Mutating a minibinder against an SPP1 gp7 family phage head protein

The target is an SPP1 gp7 family phage head morphogenesis protein from Ligilactobacillus ruminis, or possibly one domain of it: MPTLPAHPNCRCALSAYWKDEKSNVEVARLKRKKNTEKRVTINKEKQRKLIAEFRKNGGKVWQDAEAEAYLKKKGANAIVLSEDLIALKNKPTISEVLEELYHVKQFRDGKIDLTNVSRYKAEIEAQNYLLSVKNLYNIPKEEILETKANLQYWKERLKNEKNRNY

The starting design is a 71-residue minibinder: MSKPTEEERERRRREIIEILIKELEKLIKALAKNGGASPEDILSNPRIRQLIDVIIYLLVWGPGEPPPPAQ

Computed backbone of the complex, before any changes:
Amino acid sequence: MPTLPAHPNCRCALSAYWKDEKSNVEVARLKRKKNTEKRVTINKEKQRKLIAEFRKNGGKVWQDAEAEAYLKKKGANAIVLSEDLIALKNKPTISEVLEELYHVKQFRDGKIDLTNVSRYKAEIEAQNYLLSVKNLYNIPKEEILETKANLQYWKERLKNEKNRNY
Amino acid sequence: MSKPTEEERERRRREIIEILIKELEKLIKALAKNGGASPEDILSNPRIRQLIDVIIYLLVWGPGEPPPPAQ
Repeated sequence: MPTLPAHPNCRCALSAYWKDEKSNVEVARLKRKKNTEKRVTINKEKQRKLIAEFRKNGGKVWQDAEAEAYLKKKGANAIVLSEDLIALKNKPTISEVLEELYHVKQFRDGKIDLTNVSRYKAEIEAQNYLLSVKNLYNIPKEEILETKANLQYWKERLKNEKNRNY
Repeated sequence: MSKPTEEERERRRREIIEILIKELEKLIKALAKNGGASPEDILSNPRIRQLIDVIIYLLVWGPGEPPPPAQ
């Protein structure tokens, strides 16, 4: 098996919690890439509208200073913690909000189990969702490029997980 | 008229922890029902470790010690 390349951009927390398994090189690479790209963040009114249905259904958004510090410590941009709890940075991108809300739907629909294959499929599905709504939400081109890279990364992870000797 | 009190922040942290504990219970029961995951299997599970990590973060930095200095 060839050595897998260092992980590219990861916006989804489904894999980010494994930071204690990742090398210091991978963590530094993720931080470096984030710092060299311009972020286009969405204003509070747009965030409120996107999150409104989630909150109406009892969801809680962890988005205070403690959440920001936790996300920074983990090198993640956002985390879905349960169907009722997401963590976001104070100034998220449109893709970060949409992706976590899509993961909430996946949890609610029972699509997230405890296997790597299920996790990789869920990540692929979320990236395809973002591409499918890119024009509807006017997602910036830089975010679309990142989504395409993440999609390729998760497809490679899924292929490698299924590709067994024998 | 002022910013959230420490008591209000503590209440918020406890609400989040409660949600996380409920999620942990659900996942642990699912692992146990699927053929007797050992404690080692449960503790090594990536999703379980993620939820525990957040709980410990909130417990360590909430009631007794502030987060590392930001300013």

The site combines strands and helices. The target's strands present Trp62, Leu81 and Leu85 as a hydrophobic patch, bordered by Lys60 and Ser82. A target helix adds Glu66, Tyr70 and Lys74, and a loop contributes Leu114. The binder meets this surface with its first and third helices. Its Ile16, Ile19, Leu20, Leu51, Val54, Tyr57 and Leu58 cover the patch, while its Arg13 and Asp53 form salt bridges to target Glu66 and Lys74, respectively.

Every structure and binding effect described here is computed rather than measured. Each candidate is made from, and compared with, the parent sequence, meaning the best design up to that point. Mutations always refer to the binder.

1. E23Y+L31N+D53G+V54P is expected to be a much weaker binder than the starting design. No reliable complex emerges, so only the old contacts can guide us. In the parent sequence, Asp53 bonds to target Tyr70 and Lys74, and Val54 sits among target Trp62, Tyr70 and Leu81. A glycine followed by a proline probably destabilizes the third helix here, though the other two mutations also alter interface residues.

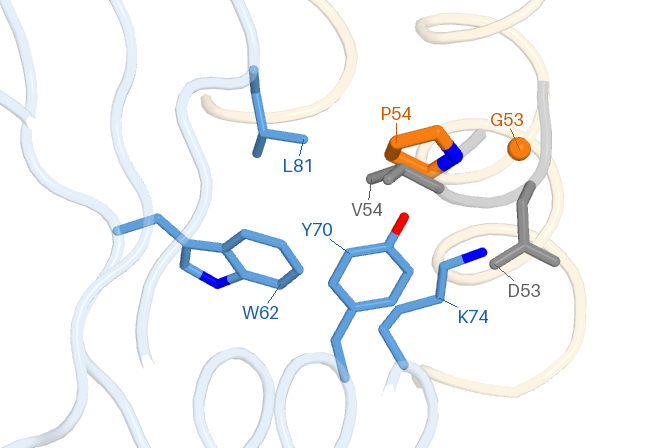
The V54P+D53G site, with old side chains in gray, new ones in orange, and target Trp62, Tyr70, Lys74 and Leu81 in blue. Throughout, dashed lines are the polar contacts of just the one model drawn; the text counts only contacts that most of the models share.

2. With R12Q+P46V+R47K+D53Q, the prediction is a far weaker binder. The binder shifts, and its Lys47 keeps a hydrogen bond to the backbone of target Val80 but lacks the arginine's reach to Phe107 and Leu114. Binder Gln53 only grazes target Lys74, with no salt bridge and no hydrogen bond to Tyr70. Either loss could matter.

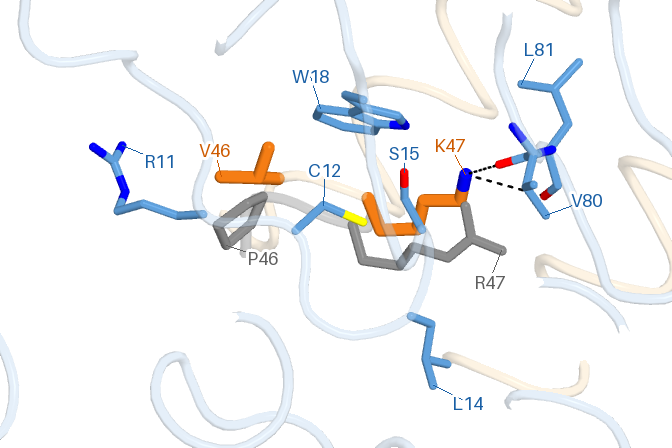
R47K+P46V among target residues including Arg11, Trp18, Val80 and Leu81.

3. S44F+P46L is expected to give a weaker binder. The new Phe44 makes only glancing contact with target Tyr17, and binder position 46 leaves target Tyr17 and Trp18 for Arg119. As the binder repositions, its Val54 loses target Leu81 and its Tyr57 stops packing against target Glu66. The added bulk at the edge seems to come at the expense of the center.

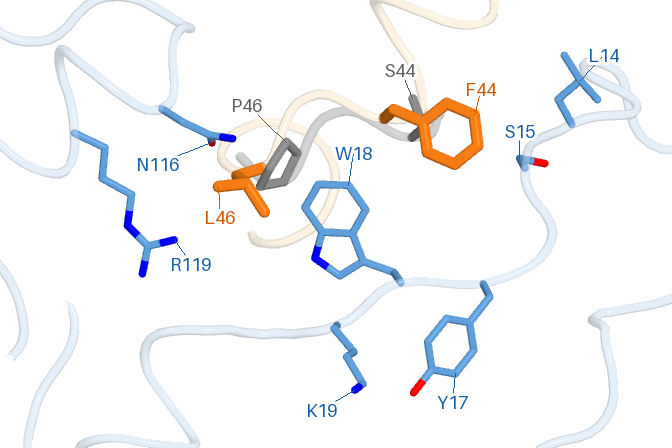
P46L+S44F shown with target Tyr17, Trp18, Arg119 and nearby residues.

4. The candidate E15Q+I16A is predicted to be a much weaker binder, and it cannot be placed on the target with confidence. In the parent sequence, Glu15 only brushes target Lys60, whereas Ile16 rests on target Trp62. Removing most of that hydrophobic side chain is the likelier cause, although the lost charge may contribute.

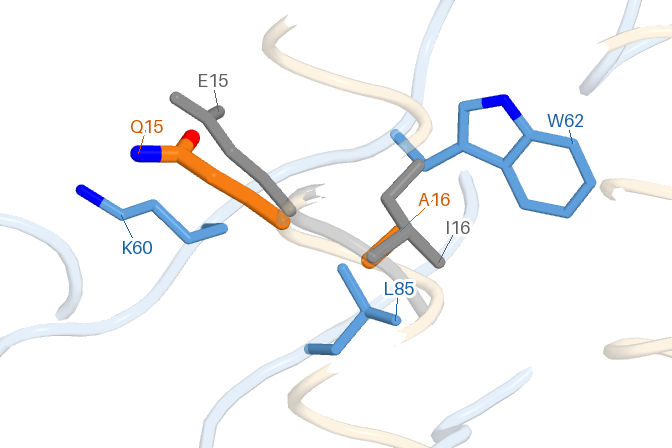
I16A+E15Q beside target Lys60, Trp62 and Leu85.

5. For R13Q+I16V, a weaker binder is expected. Binder Gln13 hydrogen-bonds to target Glu66 in place of the salt bridge, and binder Val16 still meets target Trp62. Both changes look mild, yet the binder moves and its third helix loosens: Val54 loses target Leu81, and Tyr57 loses its packing against target Trp62 and Glu66. The first helix may therefore help position the third.

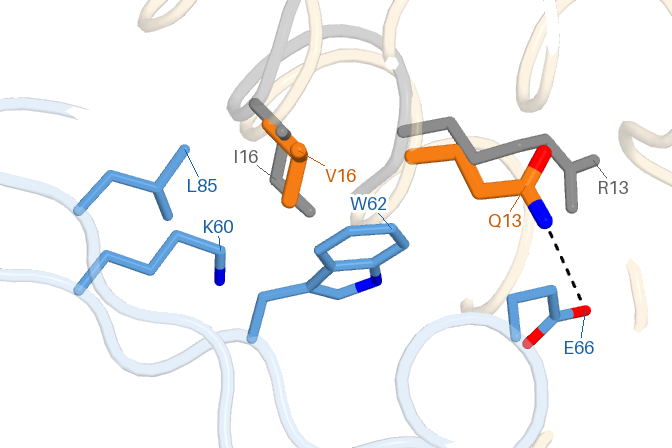
I16V+R13Q with target Lys60, Trp62, Glu66 and Leu85.

6. E23V+L51A+D53P+V54M comes out as a far weaker binder in the prediction, with no dependable bound arrangement. Proline removes the binder's acid facing target Lys74 and probably distorts the third helix. The same candidate shrinks binder Leu51 and lengthens Val54, both of which lie against target Leu81, so no single cause can be assigned.

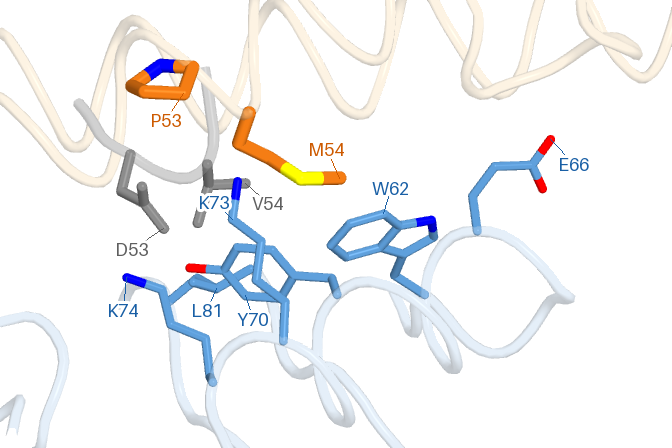
V54M+D53P near target residues including Trp62, Tyr70, Lys74 and Leu81.

7. I19Q+D53W is expected to be a much weaker binder. Its placement is too uncertain to read new contacts. Binder Ile19 normally lies against target Lys60 and Leu85, where a polar amide may be a poor substitute. Tryptophan at binder position 53 adds considerable bulk and cannot pair with the charge of target Lys74.

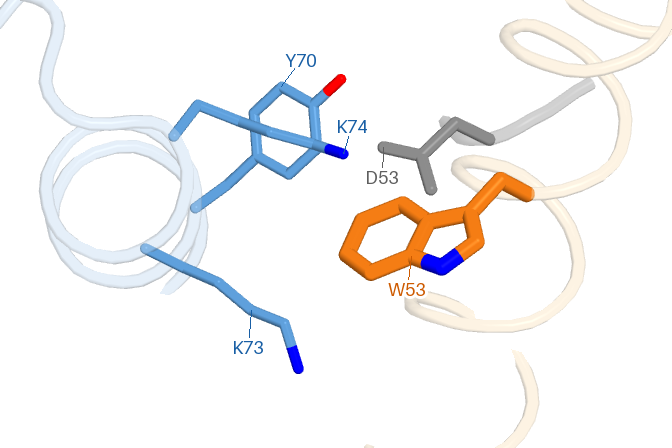
D53W alongside target Tyr70, Lys73 and Lys74.

8. R47Y+Q50E is expected to be a stronger binder, and it becomes the parent sequence. Binder Tyr47 gives up the arginine's hydrogen bonds to the backbone of target Val80 and Leu81, and settles among Phe107, Ile112, Leu114 and Arg119, a largely nonpolar setting that should suit a ring. Binder Glu50 leaves target Tyr17 and Leu81 to lie against Ile79, hydrogen-bond to Tyr70 and pair with Lys74. In the adjusted complex, binder Asp53 releases target Tyr70 but keeps its salt bridge. Binder Lys26 also pairs with target Glu83, and binder Asn45 bonds to the backbone of target Leu114. The two mutations' contributions cannot be separated.

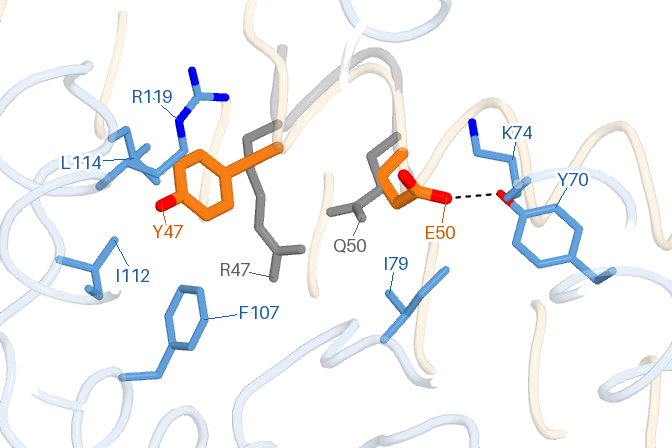
R47Y+Q50E with target Tyr70, Lys74, Ile79, Phe107, Ile112, Leu114 and Arg119.

9. K26R+L27D+V54A+W61V is predicted to be a comparable binder, so the parent sequence stays. Binder Arg26 loses the salt bridge to target Glu83, while Asp27 touches target Leu114 as the leucine does. Binder Ala54 keeps only target Tyr70, adding a backbone hydrogen bond, and binder Leu51 loses target Leu81. Neither residue at binder position 61 makes lasting contact. The losses are apparently cheap or offset.

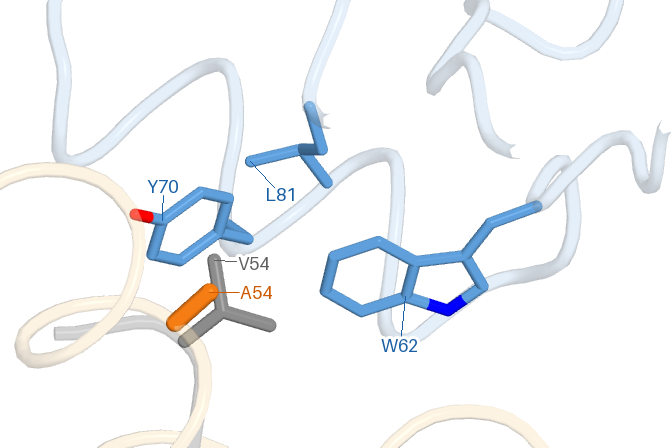
V54A next to target Trp62, Tyr70 and Leu81.

10. From D53F+V54A+Y57F+P68R, a weaker binder is expected. Binder Phe53 spreads over target Tyr70, Lys73 and Lys74 but forfeits the salt bridge. Binder Phe57 stays on target Trp62 and Tyr70 and exchanges Glu66 for Ala69, while binder Arg68 remains off the interface. Since V54A is tolerated in candidate 9, suspicion falls on the phenylalanines, perhaps chiefly on the lost charge at 53.

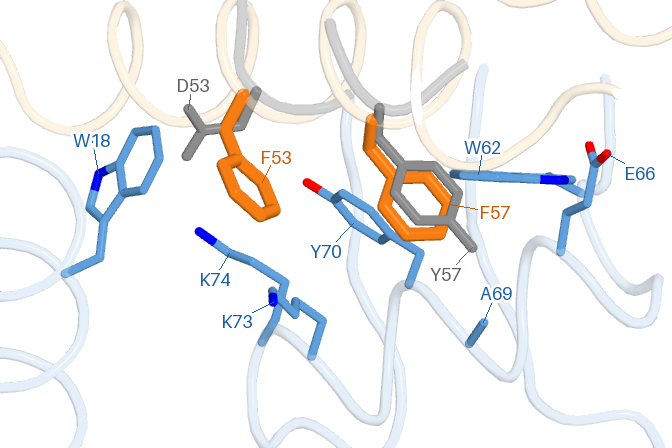
Y57F+D53F among target residues including Trp62, Glu66, Ala69, Tyr70 and Lys74.

11. R13Q+I16V+Y57V+L58Y is computed to be a far weaker binder, and no trustworthy complex results. It repeats the unfavorable pair from candidate 5 and alters two more binder residues that lie on target Trp62. Removing the ring at 57 while adding one at 58 probably spoils the fit around that tryptophan further.

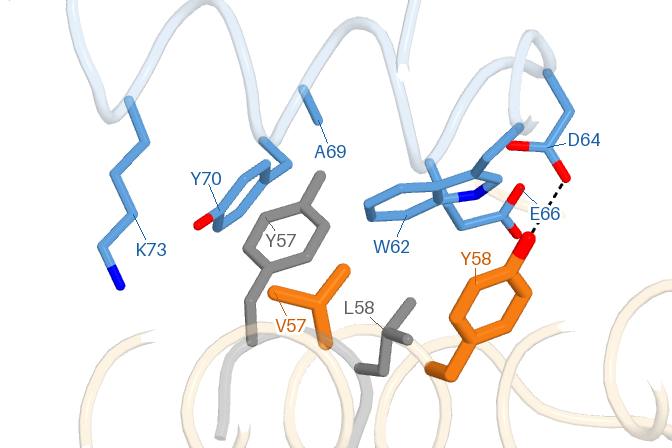
Y57V+L58Y shown with target Trp62, Glu66, Tyr70 and their neighbors.

12. I16A+L27D is expected to make a much weaker binder. Binder Ala16 no longer reaches target Trp62 and scarcely meets Leu85. The binder shifts: its Asp27 pairs with target Arg11 and its tail finds target Ala69 and Lys72, but its Arg13, Glu50 and Leu51 all lose packing. With L27D tolerated in candidate 9 and I16A shared with candidate 4, the alanine is the likely cause.

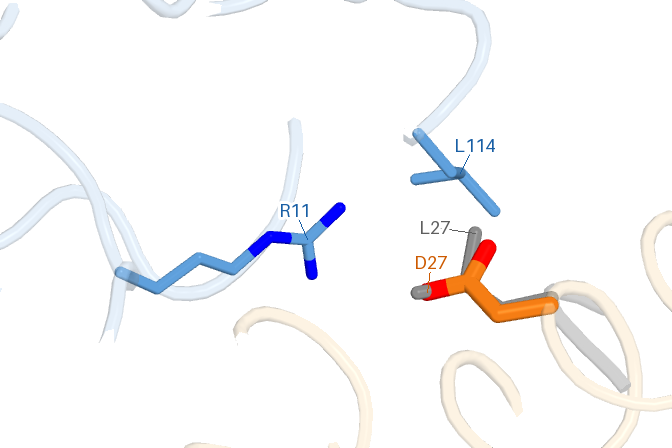
L27D with target Arg11 and Leu114.

13. For E15K+D53A, the expectation is a much weaker binder. Binder Ala53 loses the salt bridge to target Lys74 and only skims Tyr70. Binder Lys15 gives up a marginal contact with target Lys60 and puts a like charge in its vicinity. With the rest of the interface unchanged, electrostatics is a reasonable explanation at either position.

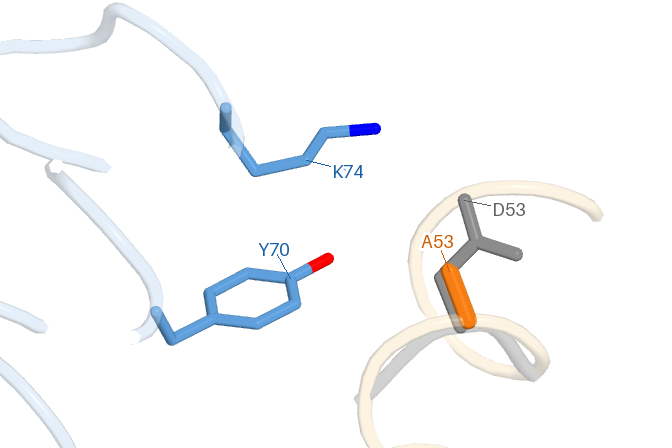
D53A beside target Tyr70 and Lys74.

14. R9Y+L31M+P46G+V54T is predicted to be a weaker binder. Binder Tyr9 gains target Asp64 and Glu66, but binder Met31 nearly loses target Leu114, and Gly46 has no stable partner. Binder Thr54 hydrogen-bonds to target Tyr70 while leaving Trp62 and Leu81. The binder also moves, drawing its Tyr47 away from target Ile112 and Arg119 and breaking its Asn45 bond to target Leu114. These losses may outweigh the new contacts made by binder Ile16 and Tyr47.

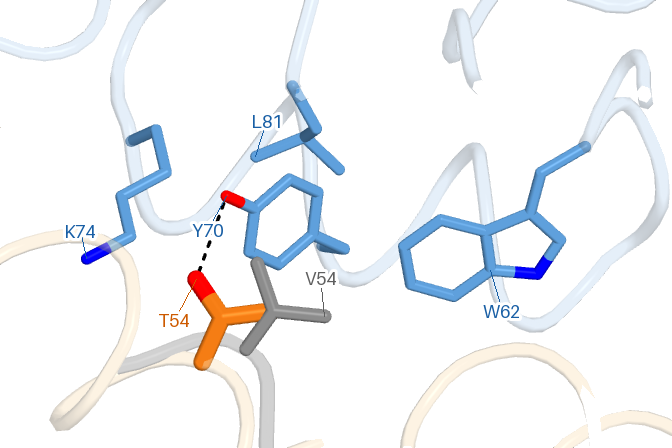
V54T near target Trp62, Tyr70, Lys74 and Leu81.

15. With R13M+E23P, a far weaker binder is expected. Binder Met13 loses both the packing and the salt bridge with target Glu66. Binder Pro23 still touches target Ser82, but proline lacks the amide hydrogen a helix needs and may bend the first helix. The complex rearranges, separating binder Lys26, Asn45 and Tyr47 from target Glu83, Leu114 and Ile112, respectively.

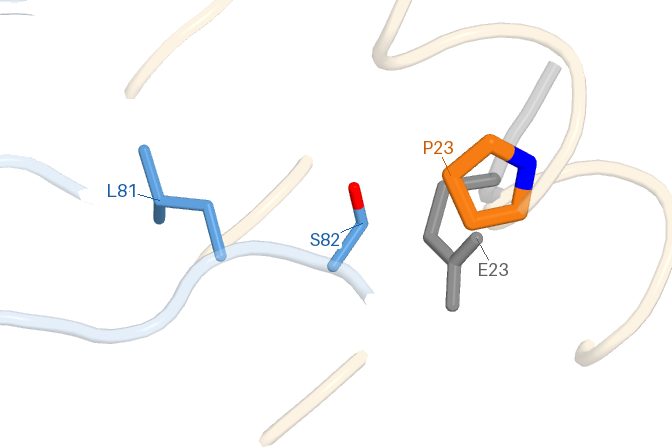
E23P alongside target Leu81 and Ser82.

16. E23R+L27D+A30I+Y57F is expected to be a stronger binder and is carried forward as the parent sequence. Binder Arg23 keeps target Ser82, reaches Phe107 and pairs with Glu83, where the original glutamate offers a like charge. Binder Ile30 gains contact with target Leu114, which Asp27 retains. Binder Phe57 loses the hydrogen bond to the backbone of target Glu66 but lies against Trp62, Glu66, Ala69 and Tyr70. Binder Glu50 and Leu51 lose some packing. Arg23 and Ile30 offer the clearest chemical rationale, but neither is tested alone.

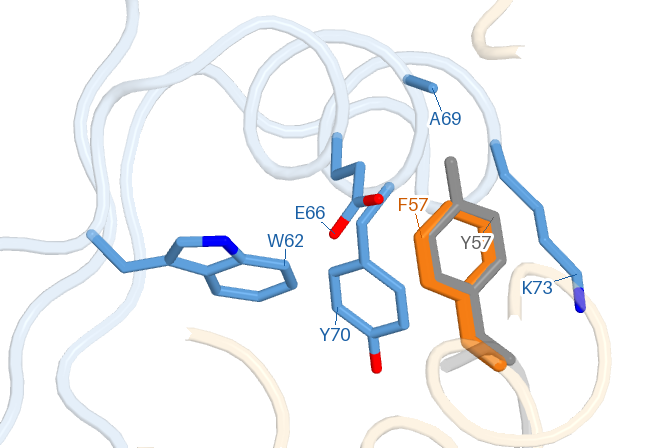
Y57F among target Trp62, Glu66, Ala69, Tyr70 and Lys73.

17. M1Q+A37S+V54A+P67R leaves predicted binding about the same and is not retained. None of the three new loop residues engages the target consistently. Binder Ala54 again loses target Trp62 and Leu81 while gaining a backbone hydrogen bond with Tyr70. New contacts from binder Glu50 to target Tyr70 and Ile79, and from binder Glu15 to target Lys60, may compensate.

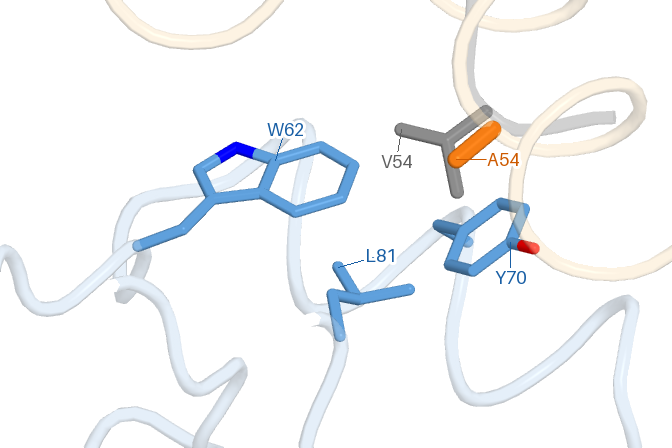
V54A shown against target Trp62, Tyr70 and Leu81.

18. R9Q+I19T+F57V+L58I is expected to yield a weaker binder. Binder Val57 keeps only target Tyr70, whereas the ring also spans Trp62, Glu66 and Ala69. Binder Thr19 holds target Leu85 but trades Lys60 for Asp84, and binder Arg13 and Tyr47 lose some packing. Binder positions 9 and 58 keep their partners, so the smaller side chains at 57 and 19 are the likelier causes.

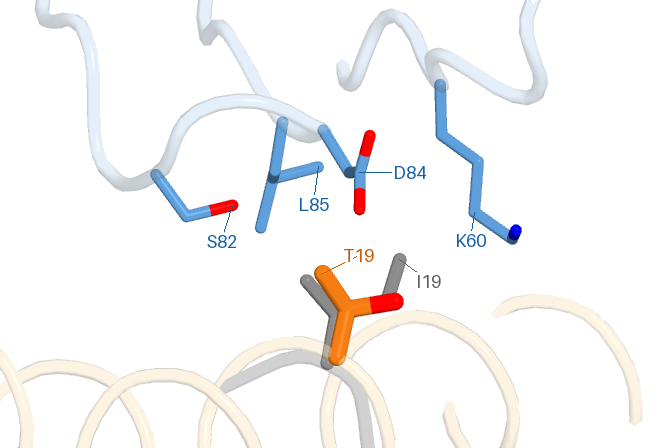
I19T with target Lys60, Ser82, Asp84 and Leu85.

19. M1Q+V54A is predicted to be about as strong a binder as the parent sequence, which stays. The binder's first residue loses only a faint contact with target Asn90, making this nearly a clean test of position 54. Alanine again gives up target Trp62 and Leu81 and bonds with Tyr70 through the backbone. Its neighbors seem to take up the slack, as binder Glu50 reaches target Ile79 and Leu81, and binder Phe57 reaches target Lys73.

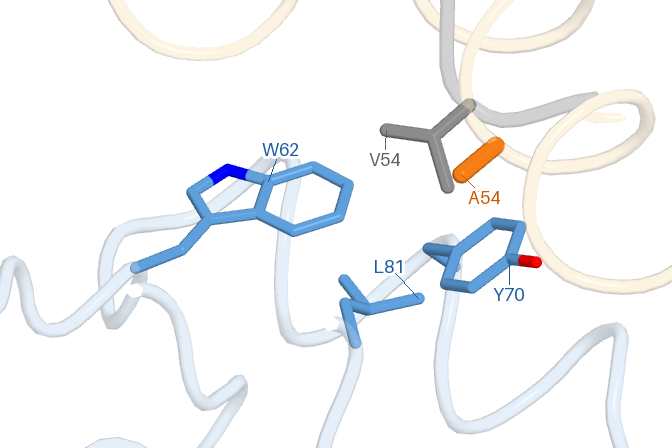
V54A in the vicinity of target Trp62, Tyr70 and Leu81.

The best design overall is candidate 16, which carries E23R+L27D+A30I+R47Y+Q50E+Y57F relative to the start. Its interface is confidently modelled, and it is expected to be a much stronger binder than the starting design.

Its sequence is: MSKPTEEERERRRREIIEILIKRLEKDIKILAKNGGASPEDILSNPYIRELIDVIIFLLVWGPGEPPPPAQ

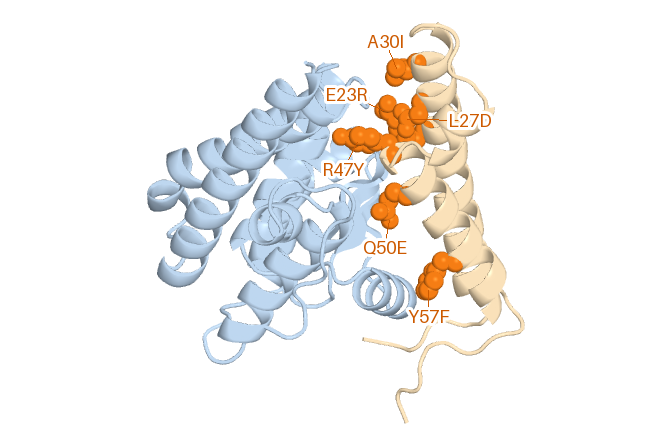
The whole final complex, with the target in pale blue, the binder in pale orange and side chains that differ from the start as orange spheres.

The predictions favor a binder that covers target Trp62, Leu81 and Leu85 with hydrophobic side chains. Binder Ile16, Ile19, Leu20 and Leu58 do this, together with an aromatic ring at 57, either tyrosine or phenylalanine, spanning target Trp62 and Tyr70. Binder position 54 is central but accepts alanine as well as valine. A second contact area surrounds target Leu114, where the favored design places Tyr47, Ile30 and Leu31, and Asn45 bonds to the target backbone.

Around these areas, the predictions favor complementary charges: binder Arg13 against target Glu66, binder Arg23 and Lys26 against target Glu83, and binder Glu50 and Asp53 against target Lys74. In the final model, binder Arg12 and Glu15 also pair with target Asp64 and Lys60, respectively.

They disfavor shrinking binder Ile16, making Ile19 polar, replacing the ring at 57 with valine, removing the charge at 13, 15 or 53, and putting proline within either contact helix. These lessons come from combined mutations, so the pattern is firmer than any single assignment: intact helices, a well-filled hydrophobic center and opposite charges paired around its rim.